Mutating a minibinder against an Hsp90 ATPase activator homologue domain

The surface covered by the binder combined a helical face of the target with neighboring loops and the edge of a strand, mixing aromatic side chains with charged and polar ones. The target was the Activator of Hsp90 ATPase homologue 1/2-like C-terminal domain-containing protein from an uncultured bacterium, and the binder was a helical miniprotein of 63 residues. All structures and binding effects described here are model predictions, and experiments might show something different.

Target sequence: MKEFYLFAIIFSMSALSALPGYSQTASQLVHEGMVKAPVNDVWMAMTTKAGLESWMTAHAEIELKIGGVMKTQYDPKGTVDDATAIHNTILSYDPLNMLSFKVSKFPEQFPFPNAIKEMWTVMYFEAKGEKETFVRIVCSGFSANDESVKMREFFQHGNAHTLQELQKRFSEPKK

Starting binder sequence: MTLEEMREVVKKADLSPILREVLEEILDIAEKIAKEKGGEDALDNYPFFRELRALIKEIAEEQ

A model of the two together, with the target as the first chain:
């Protein structure tokens, strides 16, 4: 399975809801896998400008703090504040263990503009020895309304691809 | 992969009704963007389109 599944989905598909559990809820999306790297390397791949730019996006900026913003731009000629950029606001984090975030800016033409505002993501990292990390990605905040059901269906397939690209970053020769 | 090729894959594939509806709706949005922005090249700037294309490519490879 190849490349184009890639790079947008965890960050572009992640959402936060200030009111979890107050809408009709639907089941979470969960994607899990091993990444062939020490937990610190996987953490840095998610939480630094250079890390994000190594596998996910053309340009990134990130302020790792509660309420800080991870900004991503997939167009090499664009900026992290352009109309097509994606922002995720950091909800919480525990270094090397957990990062939680929610989409706070997305392109106007995004297909699920109301549903995405209710969704949020929690990534868990667990060291499995010195050279491997178990990653679990949980997207929550889905509901029974039509837009949310459609968004969940779309992301069920897309989040697997983003995890695969994180795995690829550490498993395949770069050159 | 052009939008026309993607539409053909979605039409022919054995998909659940919900997934087919979602992919068709996103393709409709993508066609509107391409028309407004002067071509399909503009679609690469949209993360949701990159995901759409990736999923449709996977579907095509499984068929």
């Amino acid at each position: 399975m190849k490349e184009f599944y890639l790079f947008a989905i965890i960050f572009s598909m992640s959402a936060l809801s200030a009111l979890p559990g107050y809408s009709q809820t639907a089941s979470q999306l969960v994607h899990e896998g091993m990444v062939k790297a020490p937990v610190n390397d996987v953490w840095m791949a998610m939480t630094t400008k250079a890390g994000l730019e190594s596998w996910m996006t053309a340009h990134a900026e990130i302020e790792l703090k509660i309420g800080g913003v991870m900004k991503t731009q997939y167009d090499p000629k664009g900026t992290v504040d352009d109309a097509t950029a994606i922002h995720n606001t950091i909800l919480s984090y525990d270094p090397l263990n957990m990062l939680s975030f929610k989409v706070s800016k997305f392109p106007e033409q995004f297909p699920f503009p109301n549903a995405i505002k209710e969704m949020w993501t929690v990534m868990y990292f667990e060291a499995k020895g010195e050279k491997e990390t178990f990653v679990r990605i949980v997207c929550s905040g889905f509901s029974a309304n039509d837009e949310s059901v459609k968004m969940r269906e779309f992301f069920q397939h897309g989040n697997a691809h983003t995890l695969q690209e994180l795995q690829k970053r550490f498993s395949e020769p770069k050159k | 992969m052009t939008l026309e090729e993607m539409r053909e894959v979605v039409k022919k594939a054995d998909l659940s009704p919900i997934l087919r509806e979602v992919l068709e709706e996103i393709l409709d949005i993508a066609e509107k963007i391409a028309k407004e922005k002067g071509g399909e090249d503009a679609l690469d700037n949209y993360p949701f389109f990159r995901e759409l294309r990736a999923l449709i490519k996977e579907i095509a490879e499984e068929q």

The binder's second helix lay against target Pro111, Lys150, Glu153 and Phe154, while its fourth ran from target Tyr74 past Phe154 to His157. Below, residues numbered up to 63 belong to the binder and higher numbers to the target. Each candidate was built from and compared with the parent, meaning the leading design at that point.

The first candidate, I18Y, was predicted to diminish binding sharply. Ile18, in the second helix, had rested against target Glu153, and tyrosine reached Val149 as well. Elsewhere Glu36 gained a hydrogen bond to target Gln109, but Tyr46 and Phe48 lost touch with that residue, and Glu21 fitted less closely against Lys150. The longer, hydroxyl-tipped side chain may have disturbed how the binder sat.

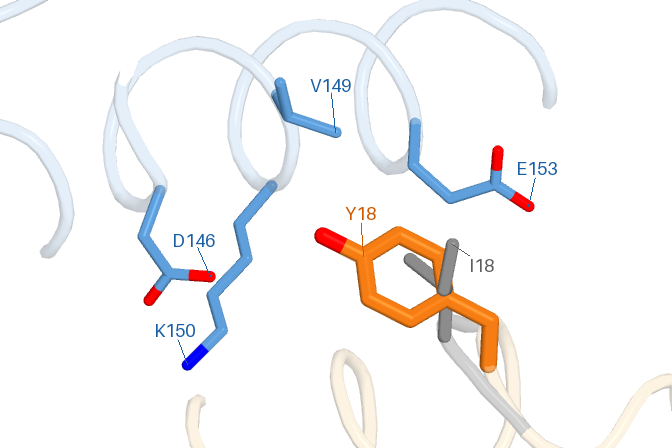
I18Y near target Val149, Lys150 and Glu153, with the old side chain in gray, the new one in orange and target residues in blue. In every panel, a dashed line is a polar contact in that particular model; the discussion ignores those that don't recur across predictions.

With P47W, R50Y and E61I together, predicted binding was essentially unchanged. Pro47, at the start of the fourth helix, had touched target Tyr74 and Ile86, and the much larger tryptophan added Pro107, Phe110 and Phe155. Tyr50 met Tyr74 as arginine had, and position 61 stayed off the interface. The binder also moved, losing contacts with target Phe112, Phe154 and Gly158, which may have offset its gains.

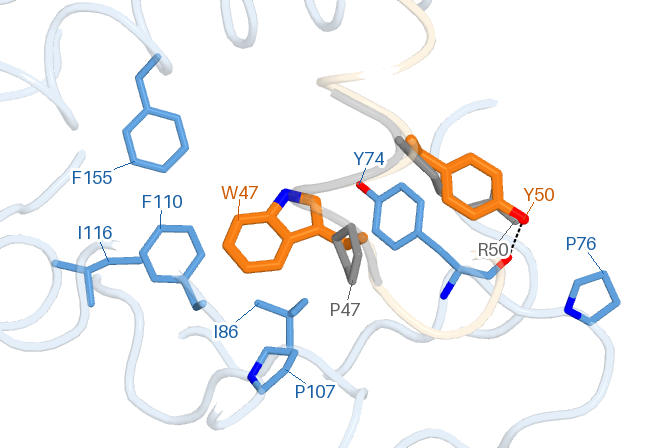
P47W and R50Y with target Tyr74, Ile86, Pro107, Phe110 and Phe155.

Pairing L19E with Y46R brought a large predicted loss. Leu19 had lain against target Glu153 and His157, and the loop residue Tyr46 against Thr84, Pro107 and Gln109. The mutant could not be placed reliably on the target, so its contacts were unknown. A glutamate beside Glu153 could plausibly be repelled, though removing the tyrosine ring might have mattered as much.

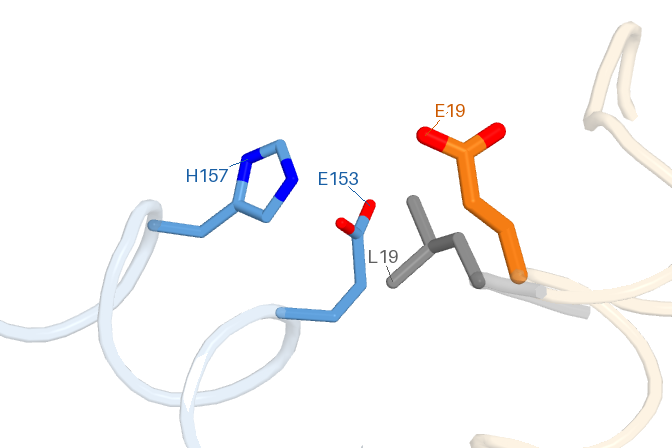
L19E beside target Glu153 and His157, with the candidate overlaid on the parent's pose.

The combination of I29R, A54V and E61P was predicted to impair binding. Arg29 still touched target Pro111, Val54 pressed on His161 where alanine had only grazed it, and Pro61 remained away from the target. Meanwhile Ile26, Tyr46 and Leu52 lost their respective contacts with target Phe112, Pro107 and Phe154. A charge beside a nonpolar ring or a proline within a helix could each have been costly.

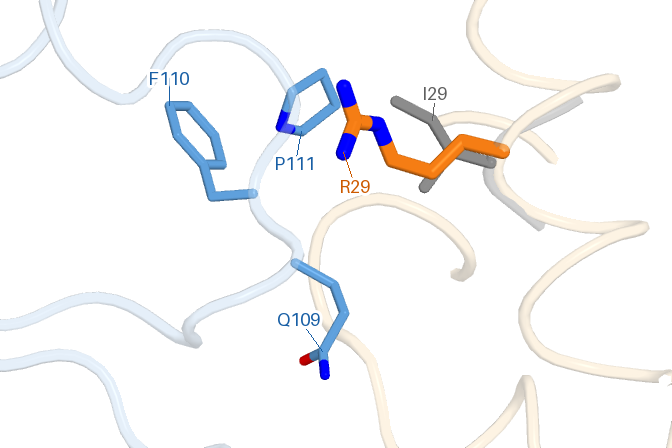
I29R with target Gln109, Phe110 and Pro111.

Predicted affinity decreased steeply with E51Y and L55F, both in the fourth helix. Tyr51 stayed against target Phe154 and Gly158 but lacked the glutamate's hydrogen bond to the Gly158 backbone, while Phe55 met His157 as leucine had. Leu52 came away from Phe154, and Asn45 from Thr84. Two rings one turn apart may have been too bulky to let the helices lie close together.

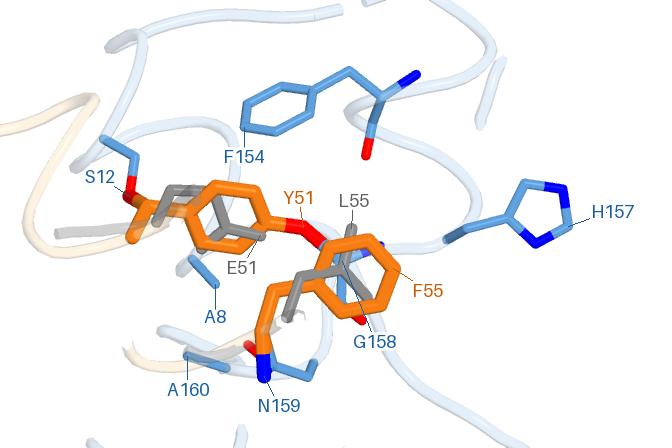
E51Y and L55F near target Phe154, His157 and Gly158.

L19I with K57M also produced a large predicted loss. Ile19 kept the contact with target Glu153 but not with His157, and position 57 went from a marginal contact to essentially none. The binder settled differently, bringing Ala54 against target His161. That movement and the missing His157 contact may have contributed, but neither mutation could be blamed individually.

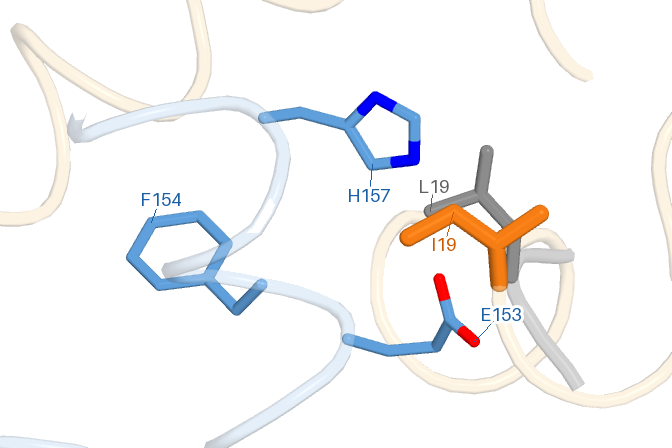
L19I with target Glu153, Phe154 and His157.

I18L alone was predicted to boost binding. Leucine retained the contact with target Glu153 and extended to Val149, while nearby Val22 now met Glu153 too. Tyrosine had also reached Val149, so that contact was not enough in itself. Leucine probably succeeded by reaching it without upsetting the surrounding fit, and it also suits a helix better than isoleucine does. This candidate became the parent.

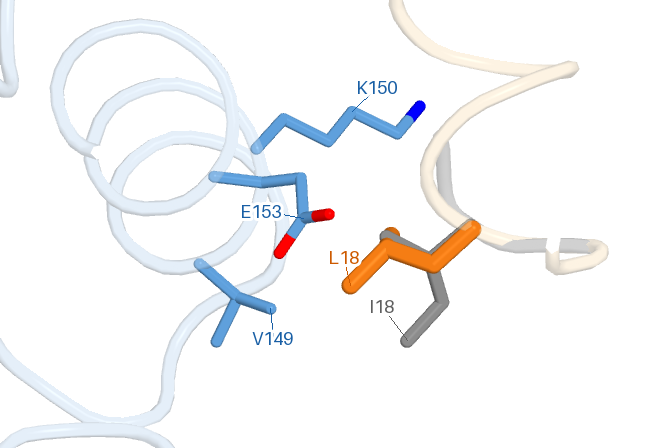
I18L with target Val149, Lys150 and Glu153.

Adding L15I and L55I gave a predicted gain. Position 15, in a loop, made no lasting contact with the target in either form. Leu55 had touched only target His157, whereas Ile55 also met Phe154 and Gly158, and Glu51 gained Phe155. Because glycine has no side chain, it leaves room on a helix surface that isoleucine's branch near the backbone may have filled. An indirect effect of L15I remained possible, and both mutations were carried forward.

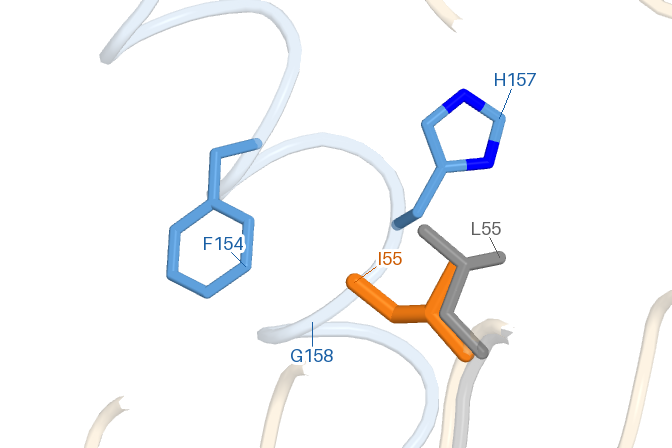
L55I with target Phe154, His157 and Gly158.

Predicted binding was improved by I26V, P47W and E51L together. Val26 kept target Pro111 and Phe154 but gave up Phe112. Trp47 again spread from Tyr74 and Ile86 to Pro107, Phe110 and Phe155. Leu51 took over the glutamate's contacts with Phe154, Phe155 and Gly158, plausibly a better match because it put no charge against those rings.

Along the target loop, Tyr46 exchanged its contacts with Pro107 and Gln109 for a hydrogen bond to Glu108. Lys37 formed a salt bridge with Glu108, and Glu36 a hydrogen bond to Gln109. The credit could not be divided among the three mutations, and all passed into the new parent.

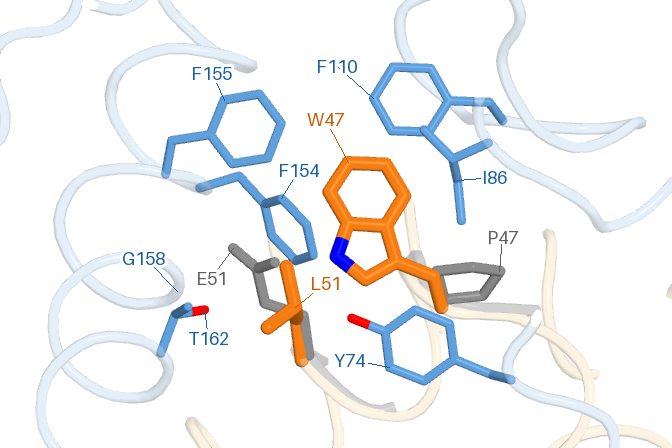
P47W and E51L with target Tyr74, Ile86, Phe110, Phe154, Phe155 and Gly158.

L19I and N45Q left predicted affinity about level, and the parent was retained. This time Ile19 held both target Glu153 and His157, suggesting that isoleucine's fit depended on its context. In the third helix, Gln45 touched target Asp75 and Thr84 but lacked the asparagine's hydrogen bond to Asp75. The polar links to Glu108 and Gln109 gave way to close contacts with Pro107, Gln109 and Phe112.

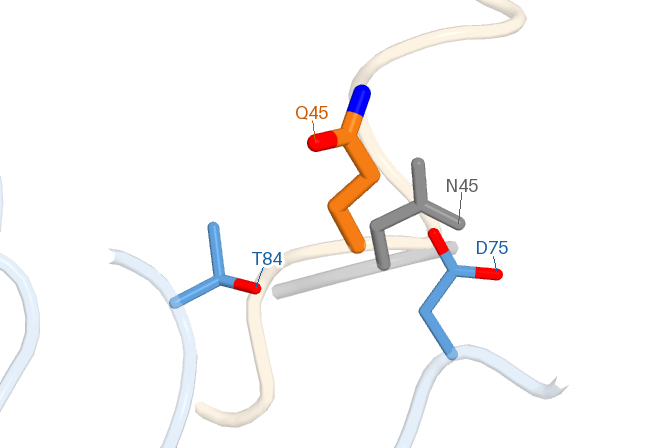
N45Q with target Asp75 and Thr84.

E58D made no appreciable difference to predicted binding. Glutamate and aspartate each only brushed target Gln164, so shortening the side chain while keeping its charge altered little at this edge of the interface.

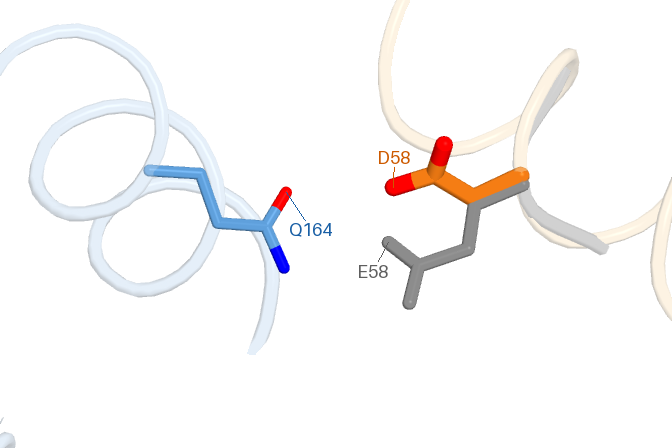
E58D near target Gln164.

F48P and I55V were together predicted to diminish binding. Phe48 had spanned the target loop, from Pro107 to Pro111, and the helical Phe154. Proline kept part of the loop but lost Gln109 and Phe154, while Val55 retained only His157. Tyr46 traded its hydrogen bond to the Glu108 side chain for bonds to the loop's backbone, and Asn45 lost its bond to Asp75. Both smaller side chains had withdrawn from Phe154, a likely source of the loss.

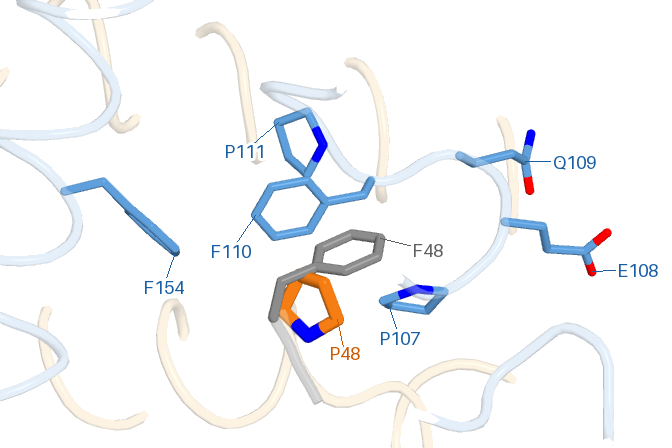
F48P with the target loop from Pro107 to Pro111 and with Phe154.

For L18F, E21R and W47L, predicted binding was about the same as the parent's. Phe18 added target Lys150 to leucine's contacts, so a ring could be accommodated here in this combination. Arg21 replaced the salt bridge to Lys150 with one to Asp146, although it sat near the lysine's like charge. Leu47 touched only Tyr74 and Ile86. The polar links to target Glu108 and Gln109 vanished as Tyr46 returned to Pro107 and Gln109, and the gains and losses may have balanced.

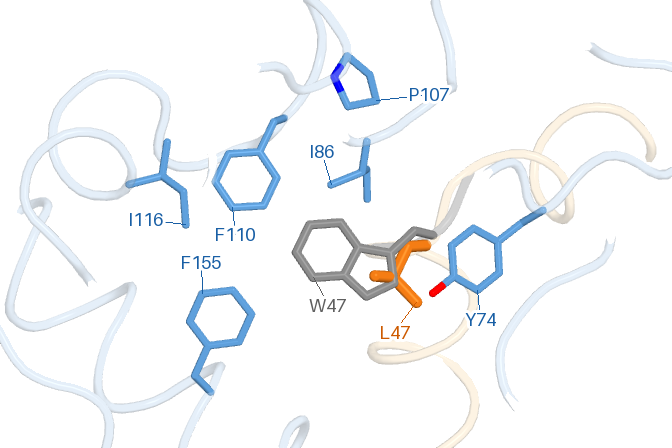
W47L with target Tyr74, Ile86, Pro107, Phe110 and Phe155.

S16R, L51N and L52F were predicted to impair binding severely. Arg16 formed a salt bridge with target Glu153, which serine had scarcely reached, and Phe52 kept leucine's contact with Phe154. However, Asn51 lost Phe155 and Gly158, Ile55 also left Gly158, and Val26 left Pro111. A short polar side chain probably covered this nonpolar patch poorly, though the other mutations may have contributed.

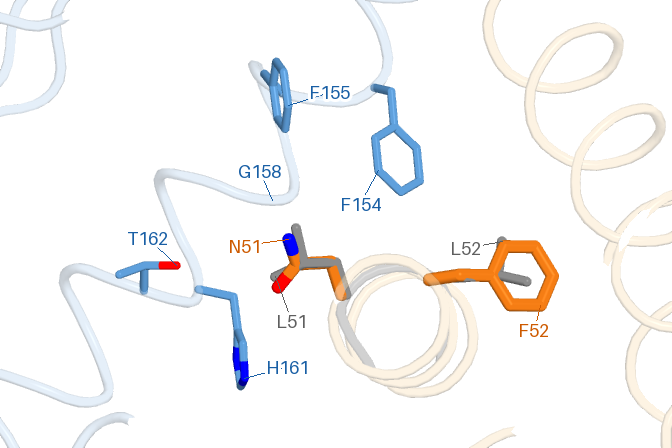
L51N and L52F with target Phe154, Phe155, Gly158 and His161.

Combining W47L, R50L and L52E yielded neither a clear predicted gain nor a loss. Leu47 again reached only target Tyr74 and Ile86, Leu50 stayed against Tyr74, and Glu52 still met Phe154. Tyr46 returned to Pro107 and Gln109 as the polar links to that loop disappeared. Tryptophan's extra reach thus seemed dispensable, and position 52 tolerated a charge in this setting.

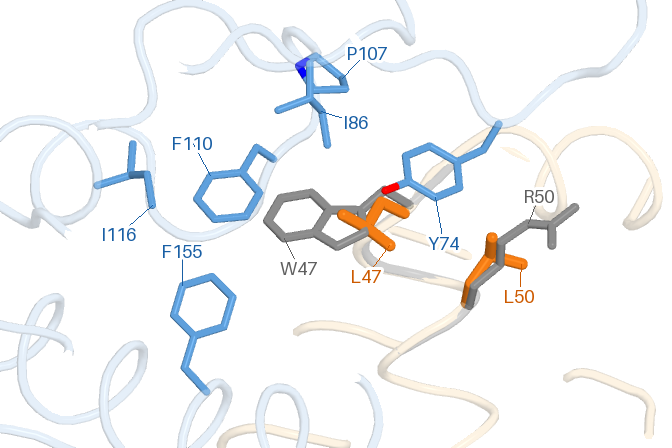
W47L and R50L with target Tyr74, Ile86, Pro107, Phe110 and Phe155.

A54G left predicted affinity much as it was. Removing the methyl group nearly abolished the contact with target His161, while Arg50 gained a hydrogen bond to the backbone of Tyr74. The His161 contact apparently contributed little, or was compensated for.

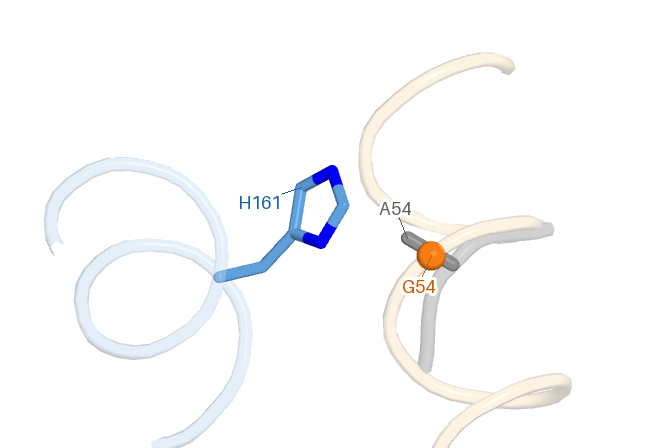
A54G beside target His161.

Predicted binding was likewise unchanged by K32L and R50L. Lys32 had just skimmed target Gln109, and leucine made no persistent contact there. Leu50 lay against Tyr74, suggesting that this contact did not need arginine's charge. Once more, the polar links to target Glu108 and Gln109 were exchanged for close contacts with Pro107, Gln109 and Phe112.

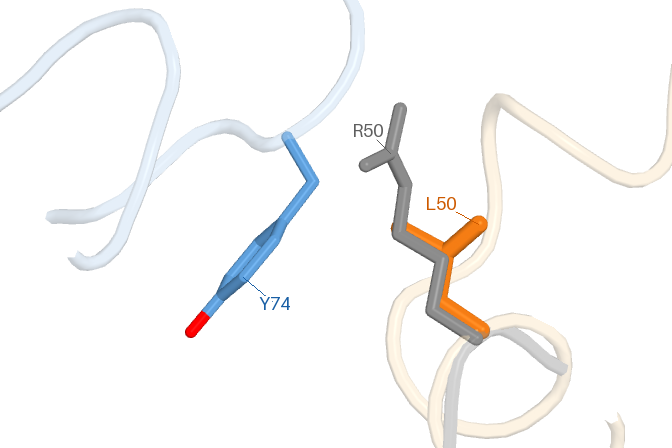
R50L beside target Tyr74.

With E21R, E36F and I55P, predicted affinity decreased. Arg21 switched its salt bridge from target Lys150 to Asp146, and Phe36 lost the glutamate's hydrogen bond to Gln109, while the links to Glu108 also broke. Such changes had been tolerated in other candidates. Pro55, however, gave up Phe154 and Gly158, keeping only His157, and proline interrupts a helix's backbone hydrogen bonds. That made I55P the likeliest cause, although it was not tested alone.

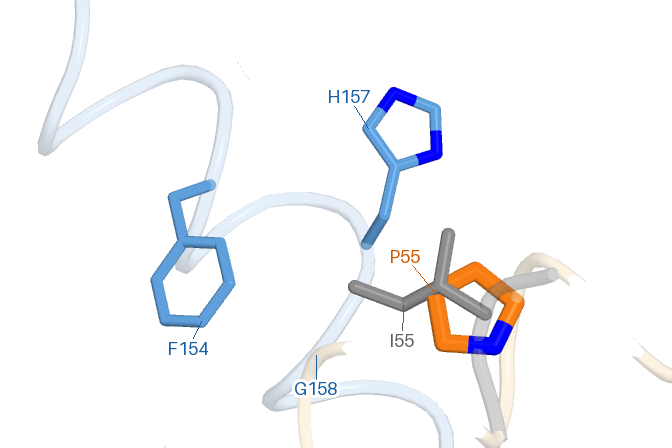
I55P with target Phe154, His157 and Gly158.

The best design overall was therefore the parent carrying L15I, I18L, I26V, P47W, E51L and L55I. Its interface was modelled with confidence, and its predicted binding was greatly improved over the start.

Final binder sequence: MTLEEMREVVKKADISPLLREVLEEVLDIAEKIAKEKGGEDALDNYWFFRLLRAIIKEIAEEQ

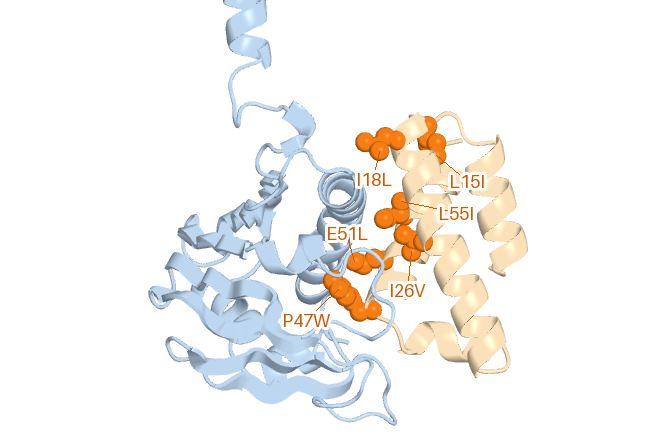
The final complex, with the target in pale blue, the binder in pale orange and side chains that differ from the start as orange spheres.

Taken together, the predictions favored close nonpolar coverage of target Phe154 and its neighbors. Binder Val22, Val26, Phe48, Leu51, Leu52 and Ile55 surrounded that ring, with Phe48 also spanning the loop around Pro111. Medium-sized aliphatic side chains suited positions 51 and 55, over target Gly158, and position 19, against Glu153 and His157. Leucine at position 18, beside Val149, was the only improvement isolated to one mutation.

The predictions were more permissive at the edges. Position 47 accepted tryptophan or leucine against target Tyr74 and Ile86, positions 50, 54 and 58 tolerated substitution, and the polar links to Glu108 and Gln109 could be exchanged for other contacts. They disfavored tyrosine at position 18 and, within combinations, paired rings at 51 and 55, asparagine at 51, valine at 55, proline at 48 or 55, and charges replacing Leu19, Ile29 or Tyr46. Above all, they favored side chains that filled the space around Phe154 and Gly158 without displacing their neighbors.